# Shaping a minibinder against antitoxin Phd

How does a small protein grip a surface that mixes an open strand edge, greasy side chains and acidic helices? Backbone groups need hydrogen bonds, hydrocarbon needs cover, and charges need partners or water. That is the problem posed by antitoxin Phd from Butyrivibrio.

Target sequence: MNIDTKTLVSITDVNHNFSRVTKIVEEHGSALILKNNAPKYLMLDLTTVDDKAVESIMKKASVGKKSSK

Starting binder: MLPVRAVKFRNKQDNEIRFMAFIDFGGNTFILIARAKKISEDEFKRRAKRVAKVFARGGPVRFEFTDMDGNVTVEAVDN

Structure prediction before any mutation:
């Protein structure tokens, strides 16, 4: 799993320093927000991300995919 | 319908006006953000709806937007 440690933040960081979290996202394009040491939220800078990039990210984060037959 | 909640707000810590949109998909929440000085409200909505359609895989999207005055608009995005 290739994760840029500069973009890992905790849910506690979001609660206590939201501006810091948004600056990380605006600077690096995304941030992965951890809850109980597990990825729960992905924050994306919509200014720089297009739908192809989102689709690629969804494929990598397909752990929670809910496509039913 | 895939629900998307979007908001325009002023961040108290840096006094910047921002947009956020929340997409719940597959047990996770995906959060889109942008600064209002870099992207217009209409452009944010258009891009957020386009991203939401990717999550919905072409299915319908219920797009809810709350402005800074608390006014809520709801759109069904079918395409």
């Amino acid at each position: 799993m290739n994760i840029d440690t500069k973009t890992l933040v905790s849910i506690t960081d979001v609660n206590h320093n939201f501006s810091r979290v948004t600056k990380i996202v605006e600077e690096h394009g995304s941030a992965l927000i951890l809850k109980n040491n597990a990825p729960k939220y992905l924050m994306l800078d919509l200014t720089t991300v297009d739908d192809k990039a989102v689709e690629s990210i969804m494929k990598k984060a397909s752990v929670g995919k809910k496509s039913s037959k | 319908m895939l629900p998307v909640r979007a908001v325009k707000f002023r961040n108290k810590q840096d006094n910047e006006i921002r947009f956020m949109a929340f997409i719940d998909f597959g047990g996770n929440t995906f959060i889109l953000i942008a600064r209002a000085k870099k992207i217009s409200e209409d452009e944010f909505k258009r891009r957020a709806k386009r991203v939401a359609k990717v999550f919905a895989r072409g299915g319908p999207v219920r797009f809810e937007f709350t402005d800074m005055d608390g006014n809520v608009t709801v759109e069904a995005v079918d395409n």

Every structure and effect described here is computed, not measured. The binder lays its third strand along a target strand, with its first helix and opening strands reaching the surfaces nearby. Each candidate is made from, and compared with, the best design so far, called the template.

## Leu32→Gln

Q: Which direction does predicted binding move with Leu32→Gln?

A: Downward. In the binder's third strand, Leu32 rests against target Leu44 and Leu46. The glutamine candidate has no reliable modelled placement, plausibly because a polar amide finds no partner among those leucines. Leucine stays.

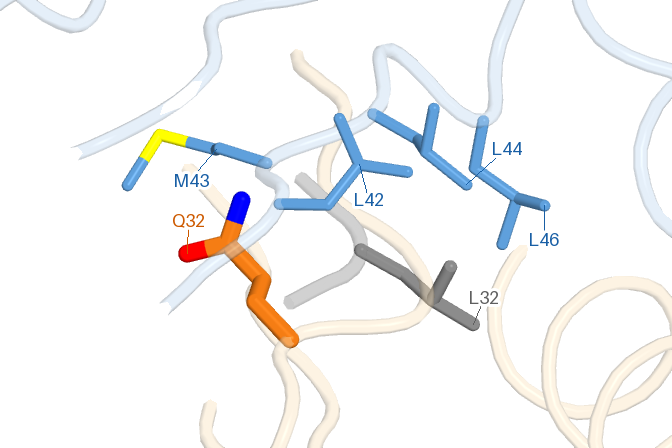
Leu32→Gln overlaid on the template's pose near target Leu44 and Leu46, with the old side chain gray, the new orange and the target blue. These views use one predicted model apiece and draw its polar contacts as dashes; the text goes by what most predictions agree on, which may be fewer bonds.

## Gly27→Trp

Q: Would Gly27→Trp be expected to mature affinity?

A: No, it erodes predicted affinity. The binder's loop glycine hydrogen-bonds through its backbone to target Lys40. With tryptophan the docking becomes uncertain, perhaps because the loop needs glycine's flexibility. Glycine is kept.

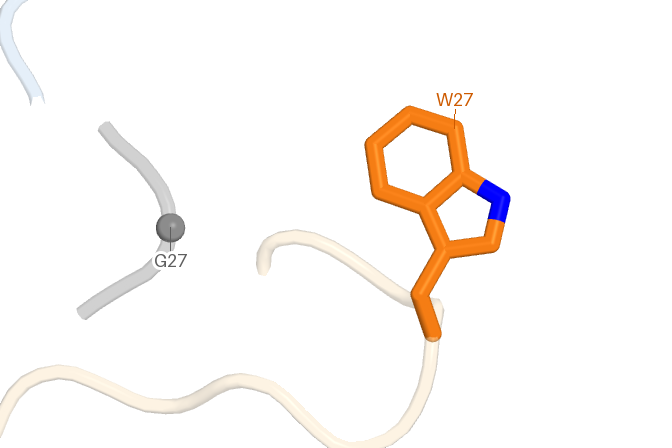
Gly27→Trp overlaid on the template's pose, with no target residue near enough to draw.

## Arg47→His/Ala48→Tyr

Q: Does the binder bind better with Arg47→His/Ala48→Tyr?

A: No, it is predicted to bind worse. From the binder's helix, Arg47 lies against target Leu46 and hydrogen-bonds to the backbone there and at Thr47, while Ala48 only grazes that leucine. The candidate cannot be placed with confidence. Histidine may be too short or tyrosine too bulky, and neither is kept.

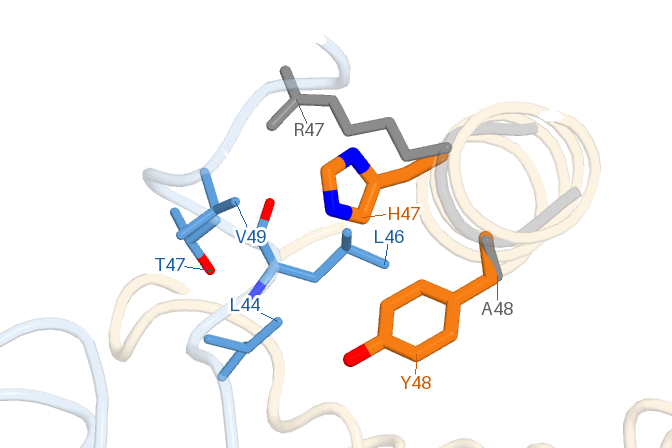
Arg47→His/Ala48→Tyr overlaid on the template's pose near target Leu46 and Thr47.

## Arg18→Tyr

Q: Relative to the template, is the Arg18→Tyr candidate tighter or looser?

A: Far tighter, as modelled. In the binder's second strand, arginine forms a salt bridge with target Glu26. Tyrosine instead lies against target Phe18 and Thr22 and hydrogen-bonds to the threonine. Binder Lys38 picks up Glu26, and binder Val54 gains contact with target Asp51. The ring probably helps by covering nonpolar surface while the acid still has a partner. This becomes the template.

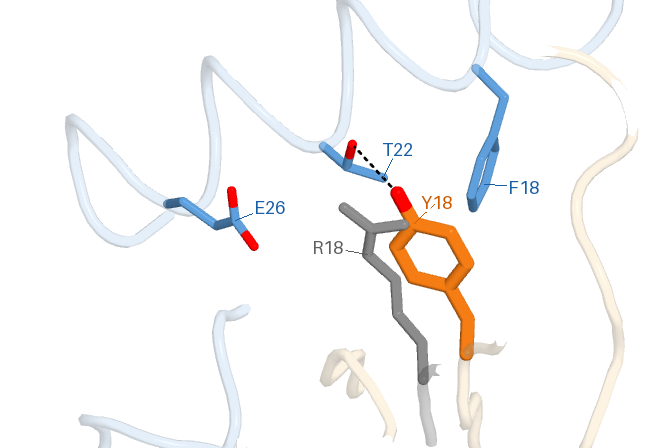
Arg18→Tyr with target Phe18, Thr22 and Glu26.

## Leu32→Val/Arg50→Asn

Q: How is binding affected by Leu32→Val/Arg50→Asn?

A: Negatively, in the prediction. Valine still reaches target Leu44 and Leu46, but asparagine in the binder's helix gives up arginine's salt bridge to target Asp51. Binder Phe30 and Val54 also lose contacts. Either reduced bulk or lost charge could be responsible, and the template stands.

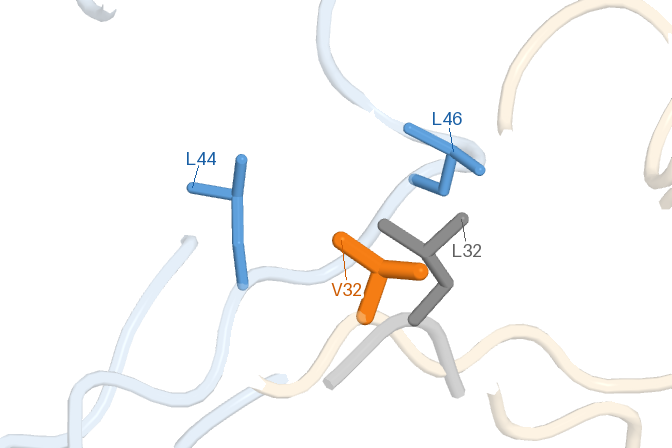
Leu32→Val with target Leu44 and Leu46.

## Ile31→Val/Phe55→Met

Q: How does Ile31→Val/Phe55→Met affect the computed favorability of binding?

A: It goes down. Valine preserves the third strand's backbone bonds and its contacts with target Tyr41 and Met43. In the helix, methionine keeps phenylalanine's contact with target Met58 but misses target Val54. Binder Tyr18 also loses its hydrogen bond. Packing may be thinner, though neither replacement can be blamed alone. The pair is set aside.

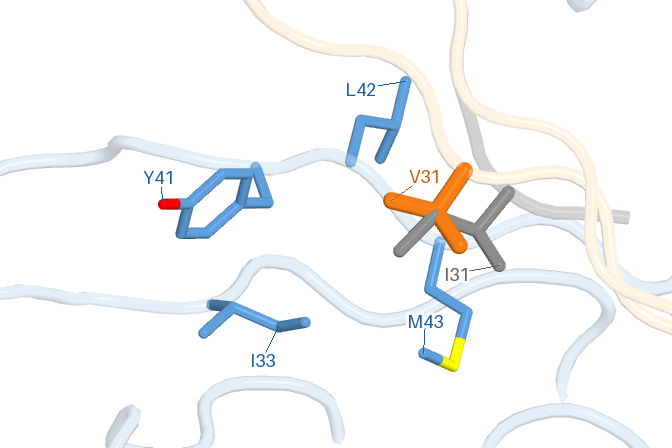
Ile31→Val with target Ile33, Tyr41, Leu42 and Met43.

## Ile33→Arg

Q: Which way does predicted binding move with Ile33→Arg?

A: Downward. The binder's third-strand isoleucine touches target Phe18 and Met43. Arginine keeps the backbone pairing and Met43, but leaves Phe18 for target Val25 and a salt bridge with Glu26. Binder Lys38 loses its own bridge and Tyr18 its hydrogen bond. Nonpolar cover seems to be spent merely to swap ion pairs, and isoleucine stays.

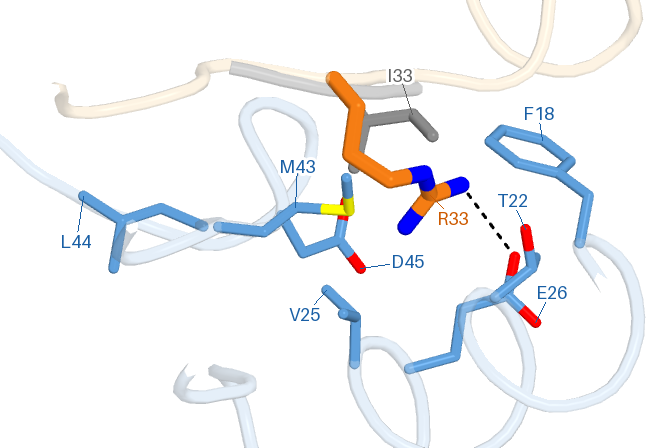
Ile33→Arg with target Phe18, Val25, Glu26 and Met43.

## Tyr18→Thr/Thr29→Asp

Q: Would Tyr18→Thr/Thr29→Asp count as affinity-maturing?

A: No, predicted affinity falls sharply. Binder Tyr18 covers target Phe18 and Thr22, while third-strand Thr29 pairs with the target backbone and leans on its Tyr41. No dependable pose emerges for the candidate. Removing the ring and putting a charge on the pairing strand could both hurt, and neither is retained.

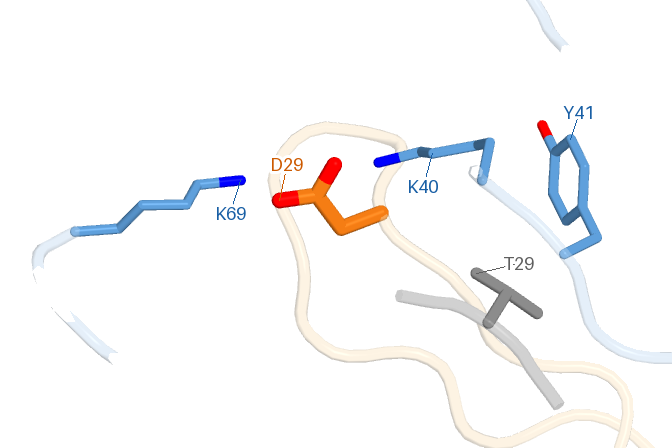
Thr29→Asp overlaid on the template's pose near target Lys40 and Tyr41.

## Val54→Ile/Ala76→Ile

Q: Does the binder hold the target better with Val54→Ile/Ala76→Ile?

A: Yes, modelled binding improves. At binder helix position 54, isoleucine keeps target Asp51 and Val54 and trades Glu55 for Met58, a natural partner for extra hydrocarbon. Binder Phe30 loses target Ala61. Position 76, in the binder's fifth strand, has no steady target contact before or after, though it might affect the fold. Both replacements enter the template.

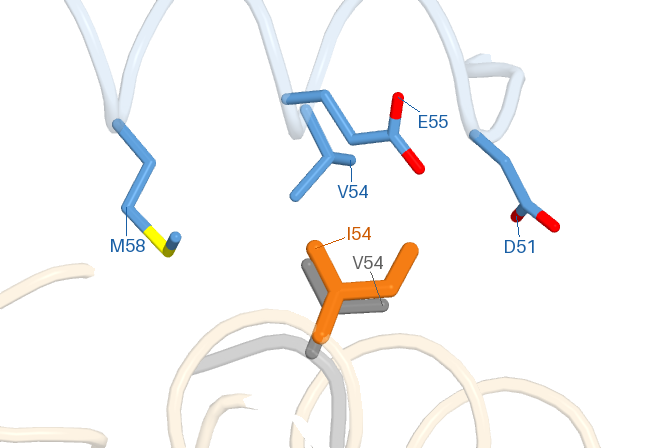
Binder Val54→Ile with target Asp51, Val54, Glu55 and Met58.

## Ile33→Leu/Arg50→Trp

Q: Is the Ile33→Leu/Arg50→Trp candidate tighter or looser than the template?

A: Much looser, by prediction. Leucine shifts from target Phe18 and Met43 to Thr22 and Val25, losing the backbone bond to target Leu44. Tryptophan lies against target Asp51 and Val54 without arginine's salt bridge, and binder Lys38 loses its bridge too. Isoleucine's branching near the backbone may suit the strand better, but the effects are entangled. Both are dropped.

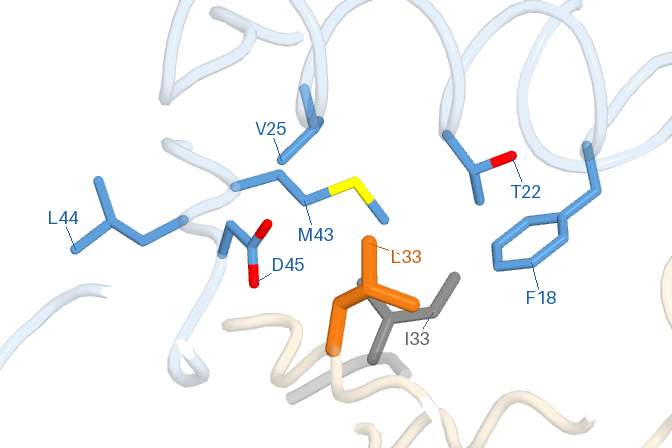
Ile33→Leu with target Phe18, Thr22, Val25 and Met43.

## Asn28→Leu/Phe55→Met

Q: How is predicted binding affected by Asn28→Leu/Phe55→Met?

A: Positively. Early in the binder's third strand, asparagine only brushes target Pro39 and Lys40, whereas leucine settles against both. Methionine again holds target Met58 without Val54. Binder Met20 gains target Phe18, and binder Phe30 gains target Leu44. Leucine plausibly suits the proline ring and lysine's hydrocarbon stem, although neither replacement is tested alone. Both join the template.

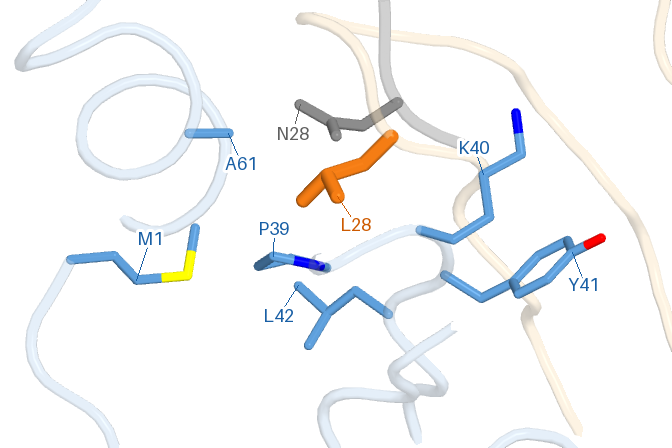
Asn28→Leu with target Pro39, Lys40 and nearby residues.

## Phe9→Trp/Val51→Ile

Q: What does Phe9→Trp/Val51→Ile do to the computed favorability of binding?

A: It is essentially unaffected. Tryptophan in the binder's first strand still meets target Phe18, and isoleucine in the helix still meets target Val54, which binder Ile54 now misses. The added bulk finds no new partners, and the template stands.

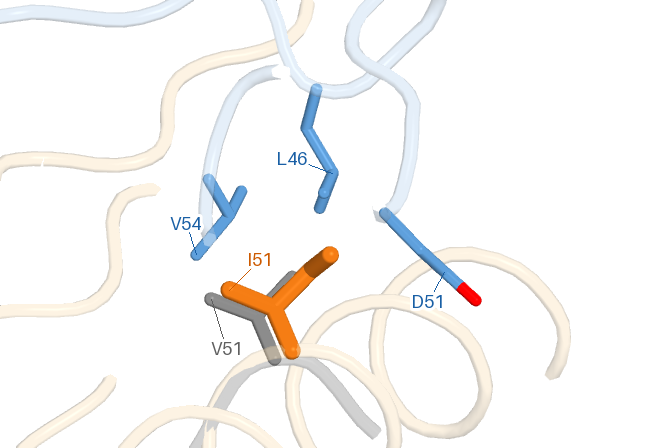
Val51→Ile with target Leu46, Asp51 and Val54.

## Phe9→Trp

Q: Where does predicted binding move with Phe9→Trp alone?

A: Nowhere; it stays about flat. Either ring contacts target Phe18, but with tryptophan, binder Met20 loses that residue. The larger ring may simply redistribute the packing. Phenylalanine remains.

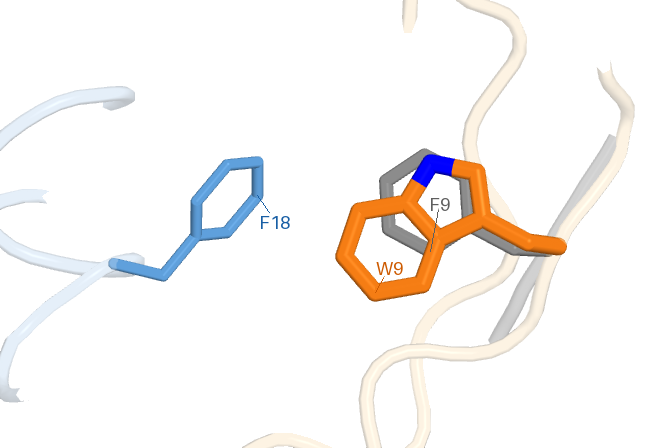
Phe9→Trp with target Phe18.

## Asp14→Gly/Val51→Glu

Q: Would Asp14→Gly/Val51→Glu mature affinity?

A: No, it severely erodes predicted affinity. Binder loop residue Asp14 hydrogen-bonds to target Ser19, and binder Val51 sits against target Val54. The candidate's placement is unresolved. Glutamate probably brings charge into a greasy patch, while glycine may loosen the loop. Neither is carried forward.

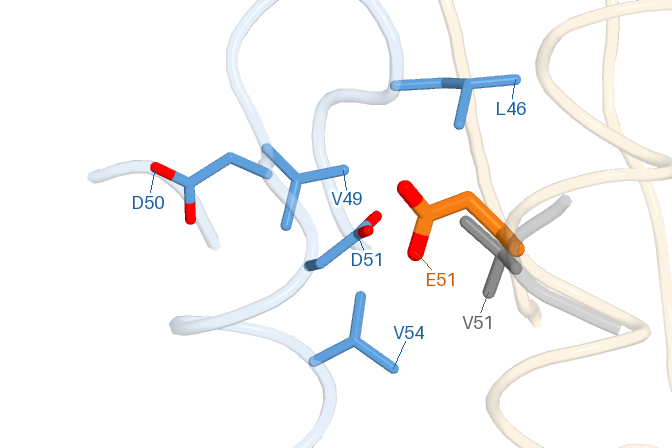
Val51→Glu overlaid on the template's pose near target Leu46, Asp51 and Val54.

## Asp14→Ser/Ile31→Met

Q: Does the binder bind better with Asp14→Ser/Ile31→Met?

A: No, about the same, as modelled. Serine gives up the hydrogen bond to target Ser19. Methionine maintains the strand pairing and the contacts with target Tyr41 and Met43. The loop bond looks dispensable, unless methionine offsets its loss. The template is unchanged.

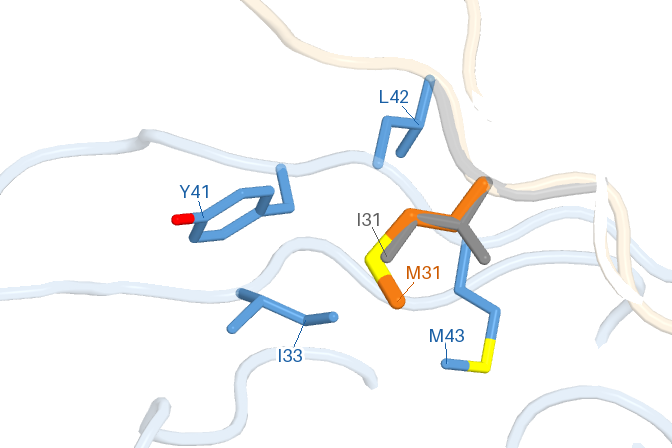
Ile31→Met with target Ile33, Tyr41, Leu42 and Met43.

## Phe9→His

Q: Is the Phe9→His candidate tighter or looser?

A: Neither; expected affinity roughly matches the template's. The more polar histidine makes no lasting target contact, and binder Met20 also leaves target Phe18. Position 9 therefore seems peripheral, and phenylalanine stays.

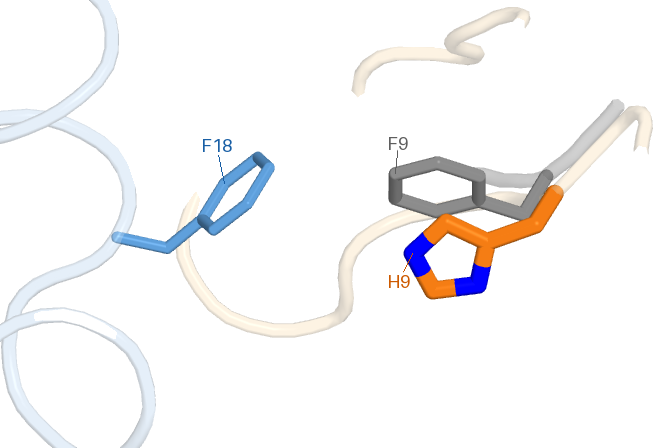
Phe9→His with target Phe18.

## Asp14→Thr/Ala48→Leu

Q: How is modelled binding affected by Asp14→Thr/Ala48→Leu?

A: It isn't, really. Threonine only skims target Ser19, where aspartate forms a hydrogen bond, and leucine, like alanine, hardly reaches target Leu46. Both replacements appear tolerated, but neither is adopted.

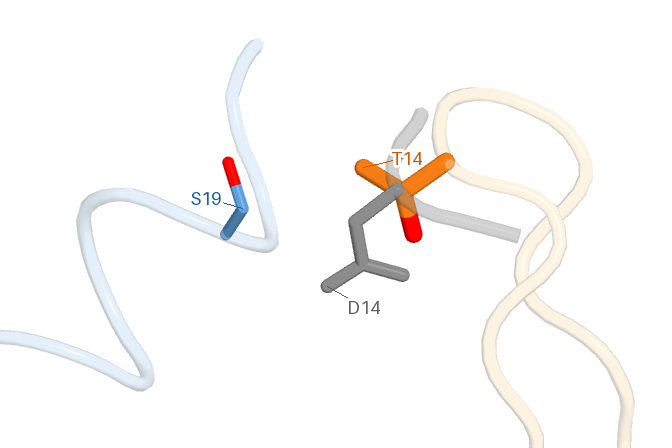
Asp14→Thr with target Ser19.

## Tyr18→Lys

Q: How does the computed favorability of binding respond to Tyr18→Lys?

A: It goes down. In this template, tyrosine covers target Phe18 and Thr22 without a hydrogen bond. Lysine bonds to Thr22 but loses the packing, which suggests that the ring's surface matters more than a polar link. Tyrosine is retained.

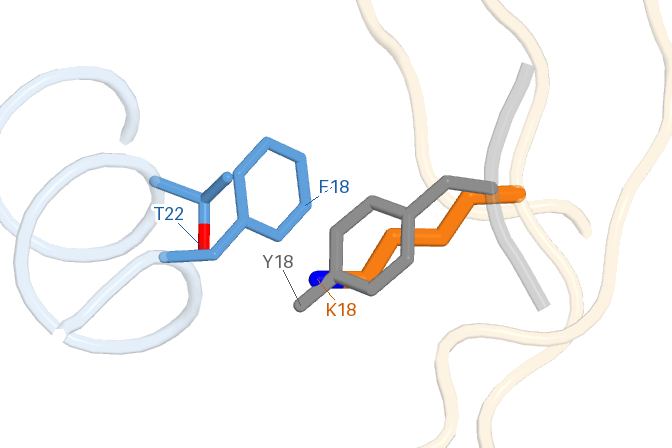
Tyr18→Lys with target Phe18 and Thr22.

## Arg50→His

Q: Which direction does predicted binding take with Arg50→His?

A: It stays about level. Histidine replaces the salt bridge to target Asp51 with a hydrogen bond and close packing, and binder Phe30 regains target Ala61. A well-placed polar partner apparently suffices. The template keeps arginine.

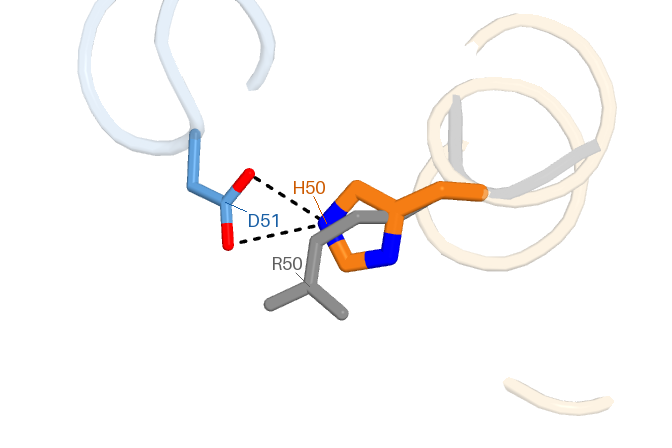
Arg50→His with target Asp51.

## What this target wants

The best design carries Arg18→Tyr/Asn28→Leu/Val54→Ile/Phe55→Met/Ala76→Ile and is predicted to bind far better than the start, with a confidently modelled interface.

Final sequence: MLPVRAVKFRNKQDNEIYFMAFIDFGGLTFILIARAKKISEDEFKRRAKRVAKIMARGGPVRFEFTDMDGNVTVEIVDN

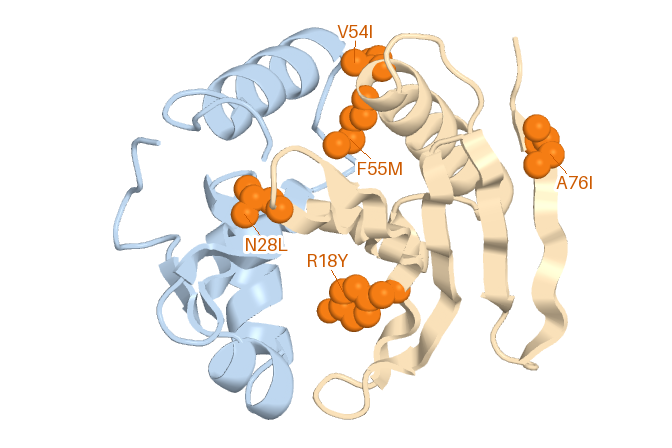
The final complex, target pale blue and binder pale orange, with side chains that differ from the start as orange spheres.

The predictions favor a binder strand, positions 29 to 33, paired with the target backbone from Lys40 to Leu46. They prefer substantial nonpolar side chains along it: leucine at 28 and 32, isoleucine or methionine at 31, and isoleucine at 33, with glycine at 27 leading in.

On one flank, they favor an aromatic ring at binder position 18 over target Phe18 and Thr22. On the other, they favor hydrophobic helix residues at 51, 54 and 55 against target Val54 and Met58, arginine at 47 reaching the target backbone, and arginine or histidine at 50 facing target Asp51.

Binder positions 9 and 14 appear more forgiving. The predictions discourage polar or charged replacements within the greasy contacts, bulk at binder position 27, and giving up nonpolar cover merely to gain a hydrogen bond or salt bridge.